Interviewer: The target is the GlxA family transcriptional regulator with amidase domain from Nonomuraea, possibly just one domain of it.

Target sequence: MAAVAMDGVSAFAPGGGDSSLTGVIDWLLANLDRPVSIGELARRALMSERTFNRRFKAVTGTTPYSWLLTRRLERAAALLETTEPSVEKVARRVGYNTVAVFRQQFTKRHGIGPRAYRMKFRQE

Starting binder: MSEEEIEKLVRKVMRSDDGPKIRKLLDERSESGAKEIYRLLRKYLSSKQAAVVLEYLLIENDIPIFTNFPFEE

The two are predicted to dock like this:
Amino acid sequence: MAAVAMDGVSAFAPGGGDSSLTGVIDWLLANLDRPVSIGELARRALMSERTFNRRFKAVTGTTPYSWLLTRRLERAAALLETTEPSVEKVARRVGYNTVAVFRQQFTKRHGIGPRAYRMKFRQE
Amino acid sequence: MSEEEIEKLVRKVMRSDDGPKIRKLLDERSESGAKEIYRLLRKYLSSKQAAVVLEYLLIENDIPIFTNFPFEE
């Protein structure tokens, strides 16, 4: 990985905003359980909050928060399929503060509750 | 706490004299607004209930979840 050098030509091609945004998206995927704010994400992308929100939506089709919530619920589904921890522990691991809200949001997205989901994909 | 219980608490608070103010604060979509909502919820709800209701309201309105004060306790 010797791509540290000055490559002013590449900065010219992708548009700096898109490269910075991709880095934030990668960081979010690696840090789904961490508290974040729009201001923090915009700073990481070297943008104002207004510019960040606009570009994020242009690239992903949705808002940063809605995107994050979707990714957290997908991670939760994977954990329910492949691990033993309780629904409450899964909820905390993916960044929910209360299990009651996690349950409600999971059901809204997946059509069934997290316990039922685990049972469906583990055996039944 | 069941989803039914959460919705009951939300109705209780939103029907209160502070309901309109909470609605306005939700529209601000800010961390400071979320802190103020928590403070108002505590007039009607225990700390645990207020944390649940706040998180519910933020999610239902597509407002970023803030895991610091007030509901980190």

Designer: All structures and binding changes here are computed predictions, not measurements.

Interviewer: What does the binder replacement T67A do?

Designer: Computed binding goes up. The starting binder has no reliable placement on the target, whereas this mutant settles with loop residue A67 against target P35. A small nonpolar side chain may suit that proline ring better than threonine. This becomes the best design so far.

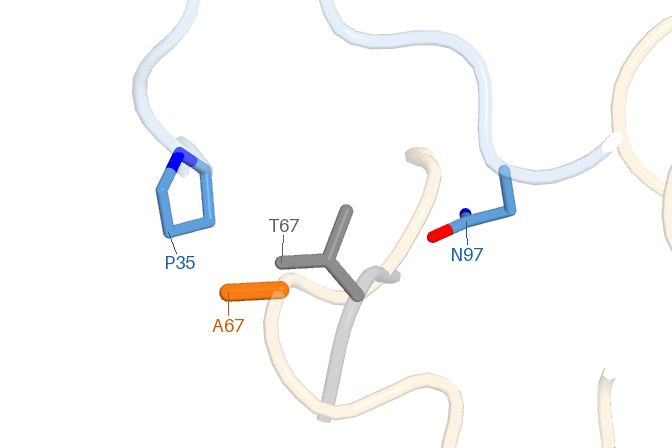
T67A near target P35 and N97, with the old side chain gray, the new one orange and target residues blue. Each close-up shows one of several predicted models, with close polar atoms joined by dashes; only those that persist from model to model count as bonds in the text.

Interviewer: Keeping A67, what about E55K in the binder's fourth helix?

Designer: The modelled interaction gets much weaker. E55 hydrogen-bonds to the backbone of target N97 and T98 and to the T98 side chain, and rests against N97 and V101. Lysine cannot accept hydrogen bonds, which may be why no dependable pose remains.

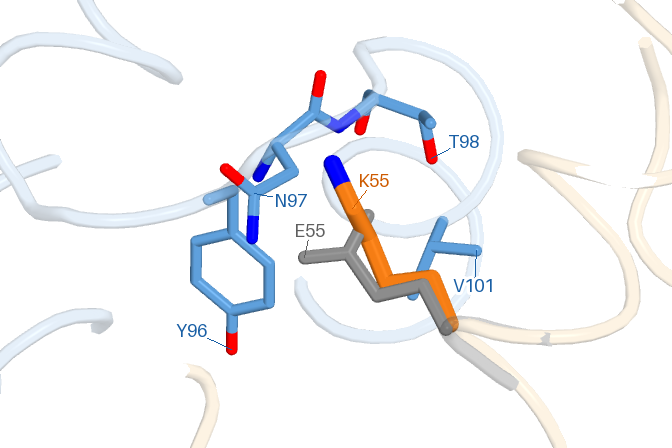
E55K overlaid on the earlier pose, with target Y96, N97, T98 and V101.

Interviewer: And E55L?

Designer: Computed binding falls sharply, and the placement becomes uncertain. Leucine could offer nonpolar contact to target V101 but no side-chain hydrogen bonds, suggesting that packing alone is insufficient here.

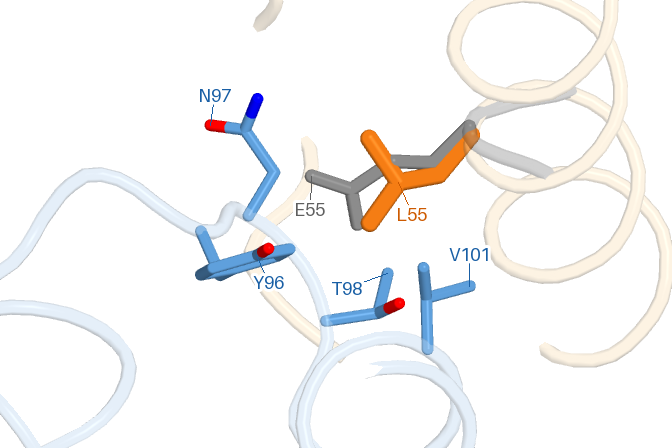
E55L overlaid on the earlier pose, beside target Y96, N97, T98 and V101.

Interviewer: What about E55N together with F69E?

Designer: That mutant has a far weaker modelled interaction and no clear docking. Asparagine is shorter than glutamate and uncharged, while F69E adds charge to a binder loop position that only grazes target N97. Either replacement could contribute.

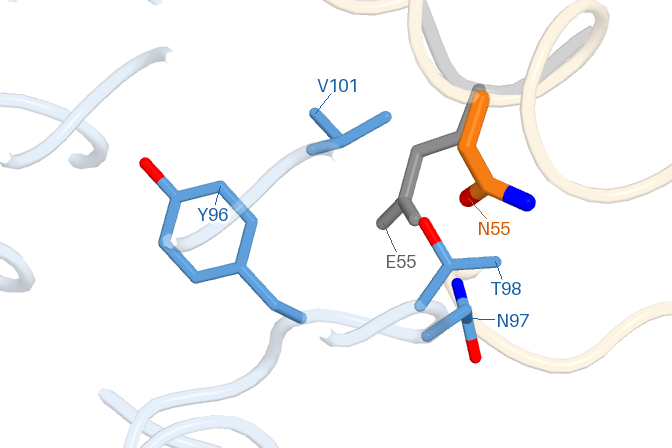
E55N overlaid on the earlier pose, near target Y96, N97, T98 and V101.

Interviewer: How does I6P with I63F fare?

Designer: Computed binding goes down steeply, leaving no trustworthy pose. Binder I6, in the first helix, lies against target A100, and loop residue I63 hydrogen-bonds through its backbone to target Y65. Proline may disrupt the helix, or phenylalanine may crowd the loop.

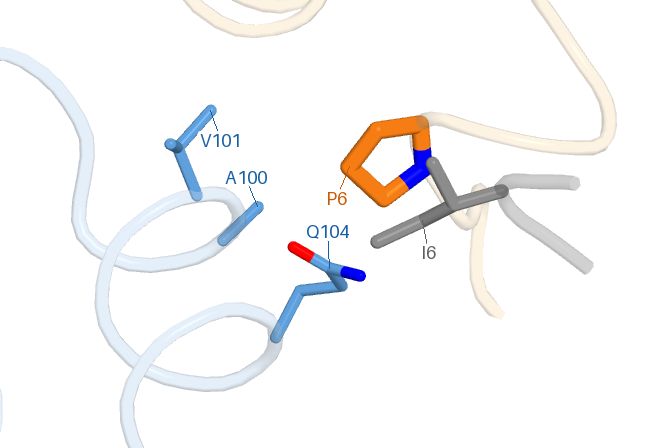
I6P with target A100, V101 and Q104.

Interviewer: What happens with A51N?

Designer: The modelled interaction gets weaker. A51, in the binder's fourth helix, only brushes target T98, yet the mutant cannot be placed reliably. So slight a contact doesn't explain the loss.

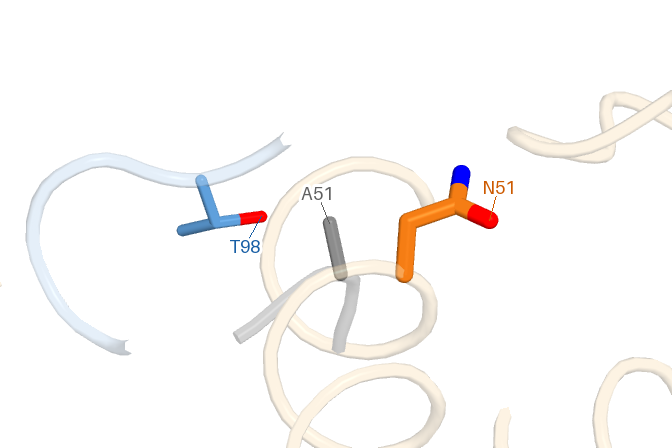
A51N beside target T98.

Interviewer: What does E55S give?

Designer: A large drop in computed binding, with the pose unresolved. Serine can hydrogen-bond, but is probably too short to reach the backbone of target N97 and T98.

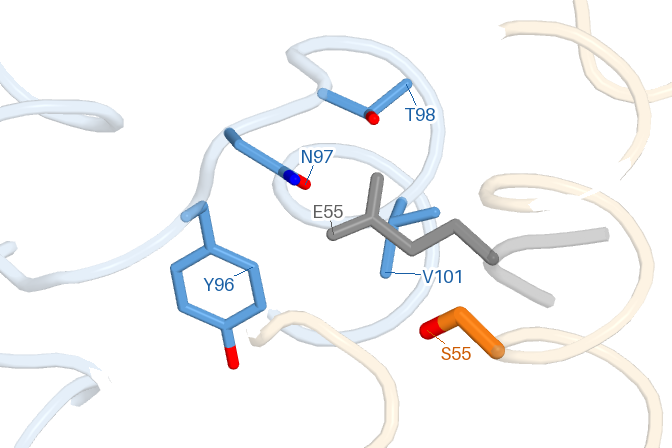
E55S with target Y96, N97, T98 and V101.

Interviewer: And E55D?

Designer: The modelled interaction is again far weaker, with no settled placement. Aspartate keeps the charge but is one carbon shorter, so this target loop seems to require glutamate's reach as well as its hydrogen-bond acceptors.

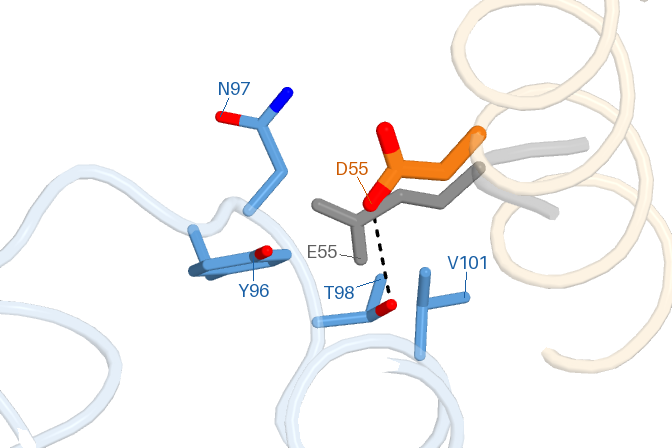
E55D with target Y96, N97, T98 and V101.

Interviewer: What about E3V, in the binder's first helix?

Designer: Computed binding goes far down, and the docking becomes unclear. E3 lies against target Q104. Valine is shorter, nonpolar and less favorable in a helix, any of which might matter.

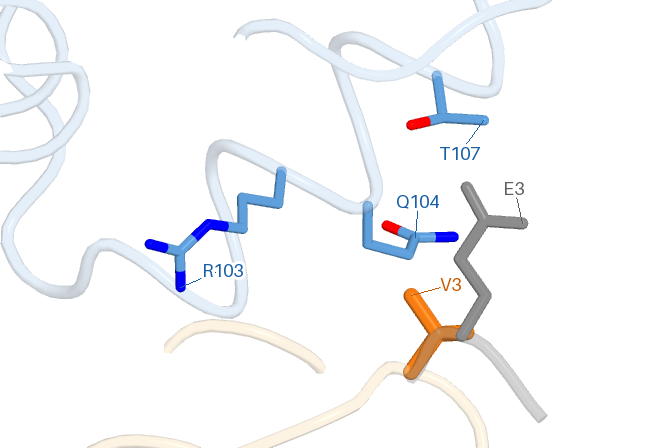
E3V with target R103, Q104 and T107.

Interviewer: How does I59V do?

Designer: It weakens the modelled interaction greatly. From the fourth helix, I59 nestles against target L69, Y96 and Q105, while the mutant has no reliable pose. Valine is just one carbon smaller, suggesting that this largely hydrophobic patch needs filling closely.

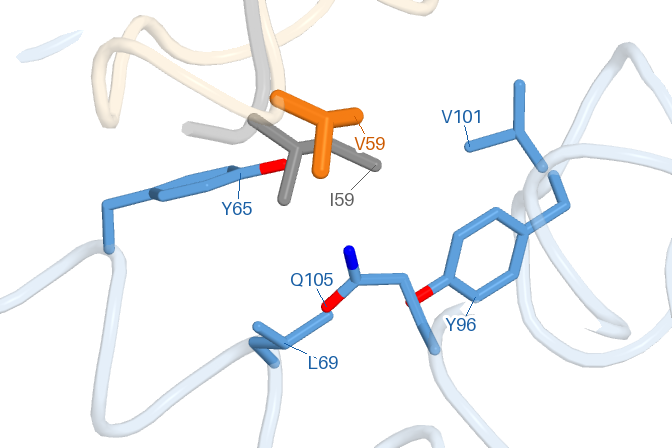
I59V with target Y65, L69, Y96, V101 and Q105.

Interviewer: And I65R, in the binder's loop?

Designer: Computed binding drops heavily, with no convincing placement. I65 only skims target P35, Y65 and N97, so lost contact explains little. A long, charged side chain may be hard to accommodate there.

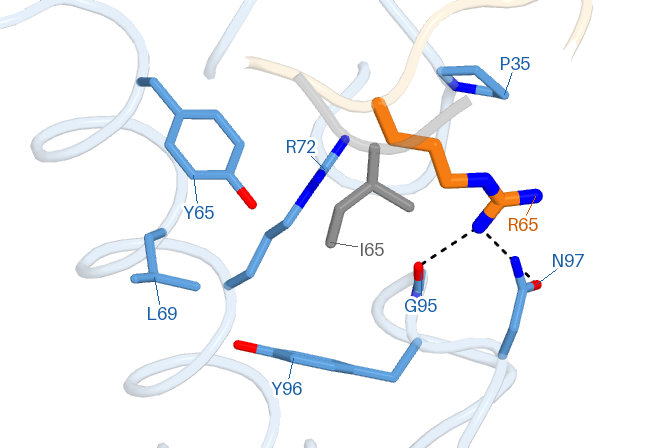
I65R with target P35, Y65, L69, R72, G95, Y96 and N97.

Interviewer: What comes of P64M with N68E?

Designer: The modelled interaction gets much stronger. Binder P64 contacts only target Y65, whereas M64 reaches the target's S37, L41, P64 and Y65 and forms a backbone-to-backbone hydrogen bond with its I38. Binder position 68 makes no lasting contact before or after, and A67 leaves target P35.

Methionine's flexible, nonpolar side chain plausibly suits this patch, and it has the backbone NH that proline lacks, though neither replacement is tested alone. Both join A67 in the best design so far.

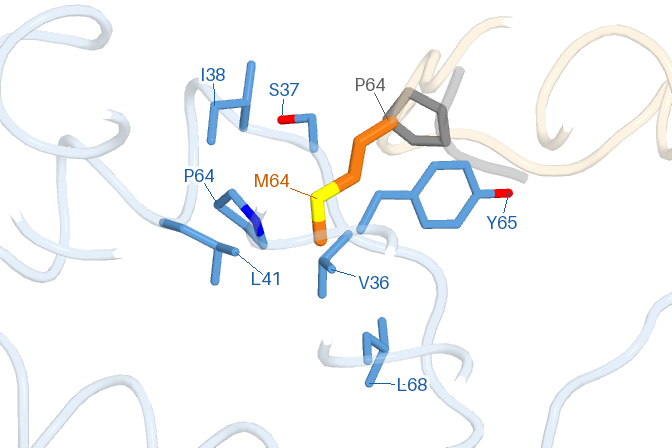
Binder P64M with target V36, S37, I38, L41, P64, Y65 and L68.

Interviewer: From there, what about I6Y with F66Y?

Designer: Computed binding goes down a long way. Binder Y66 sits against target P35 as F66 does, but Y6 loses the contact with target A100. Binder E3 and F69 also part from target Q104 and N97, and binder E60 loses its salt bridge to target K108. A bulky Y6 might shift the binder, but Y66 could contribute too.

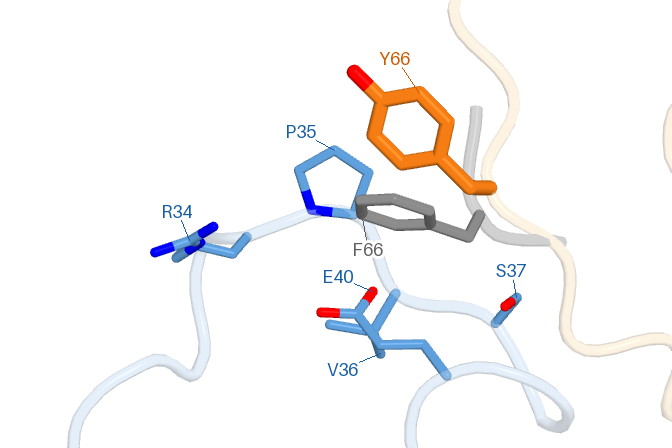
F66Y with target R34, P35, V36, S37 and E40.

Interviewer: And A51I with F69S?

Designer: This pair makes the modelled interaction weaker. Binder position 51 still just grazes target T98, while S69 gives up phenylalanine's contact with target N97. Binder E3 gains a hydrogen bond to target T107, but I59 and F66 lose their packing against target Q105 and P35. The missing aromatic ring may matter, although its effect isn't isolated.

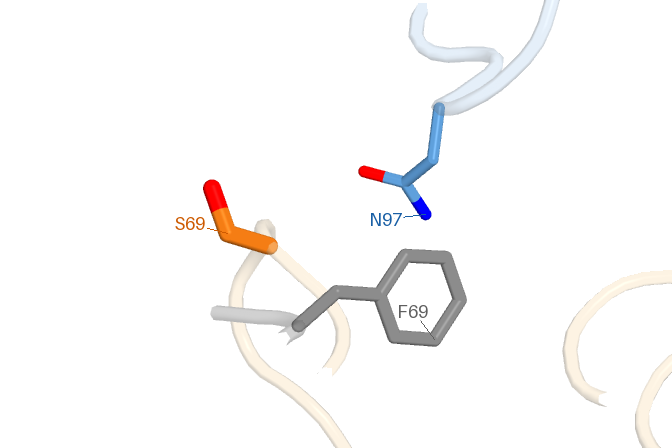
F69S beside target N97.

Interviewer: What does F66P do?

Designer: Computed binding goes up. Where phenylalanine meets only target P35, proline lies along P35, V36 and S37, perhaps because its compact ring holds the binder loop in a matching shape. Binder E3 gains a hydrogen bond to target Q104, and E55 gains contact with target Y96.

That comes despite losing the I6 contact with target A100, the E60 salt bridge to target K108 and the M64 backbone bond to target I38. P66 is carried into the best design so far.

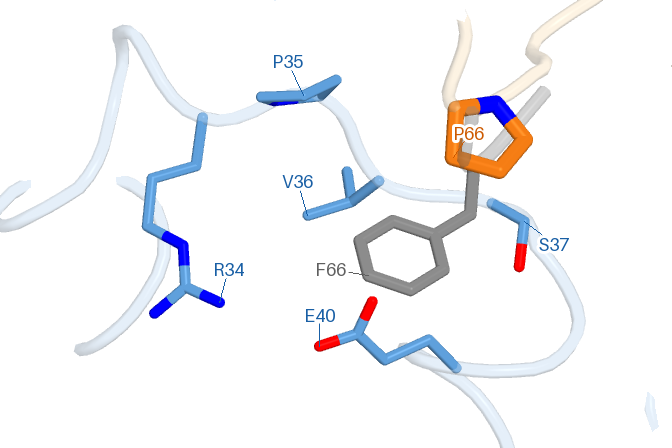
F66P with target R34, P35, V36, S37 and E40.

Interviewer: And I65V on that design?

Designer: The modelled interaction gets weaker. Either side chain only brushes target V36, but neighboring binder P66 loses its contact with that residue. Meanwhile, binder I6 and A67 regain target A100 and P35, and E55 adds a hydrogen bond to target N97. These mixed changes don't clearly explain the decline, and I65 stays.

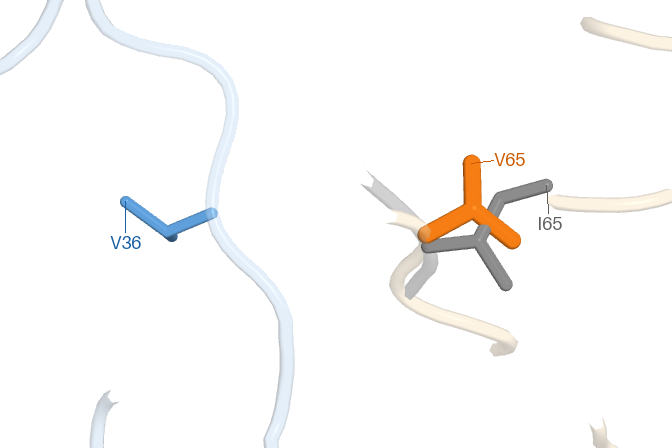
I65V beside target V36.

Interviewer: Which design is best overall?

Designer: The one carrying P64M, F66P, T67A and N68E. Its computed binding is far above the starting binder's, and its interface is predicted with confidence.

Final binder: MSEEEIEKLVRKVMRSDDGPKIRKLLDERSESGAKEIYRLLRKYLSSKQAAVVLEYLLIENDIMIPAEFPFEE

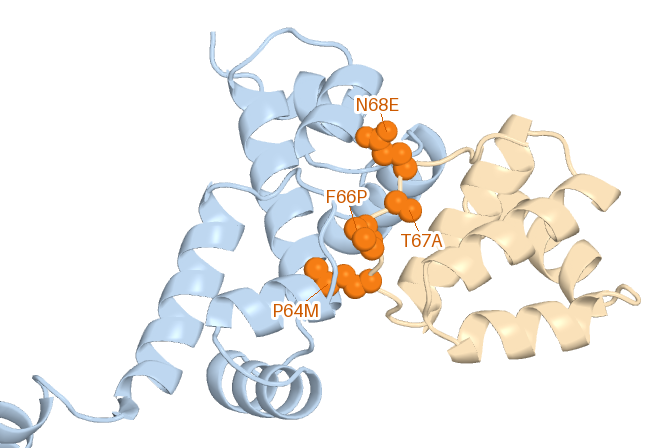
The whole final complex, with the target pale blue, the binder pale orange and side chains that differ from the start as orange spheres.

Interviewer: What does this target want from a binder?

Designer: On the binder's fourth helix, the predictions favor glutamate at 55, hydrogen-bonding to the target's N97 and T98 loop, and isoleucine at 59, against target Y65, L69 and Q105. Binder V52 meets target T98 and A100, Y56 meets target Q104, and loop residue D62 hydrogen-bonds to target T63, though no mutant tests those three. On the first helix, glutamate at 3 is favored over valine beside target Q104.

In the binder's loop, the predictions favor flexible, nonpolar methionine at 64 against target V36, I38, L41 and Y65, at least alongside E68. They also favor proline at 66 along target P35 to S37, isoleucine at 65, alanine over threonine at 67, and probably phenylalanine at 69 against target N97.

They argue against replacing binder E55, even with aspartate, trimming I59 or I65 to valine, and putting arginine at 65 or asparagine at 51. Proline and tyrosine at 6 also look unfavorable, though each appears only with another replacement.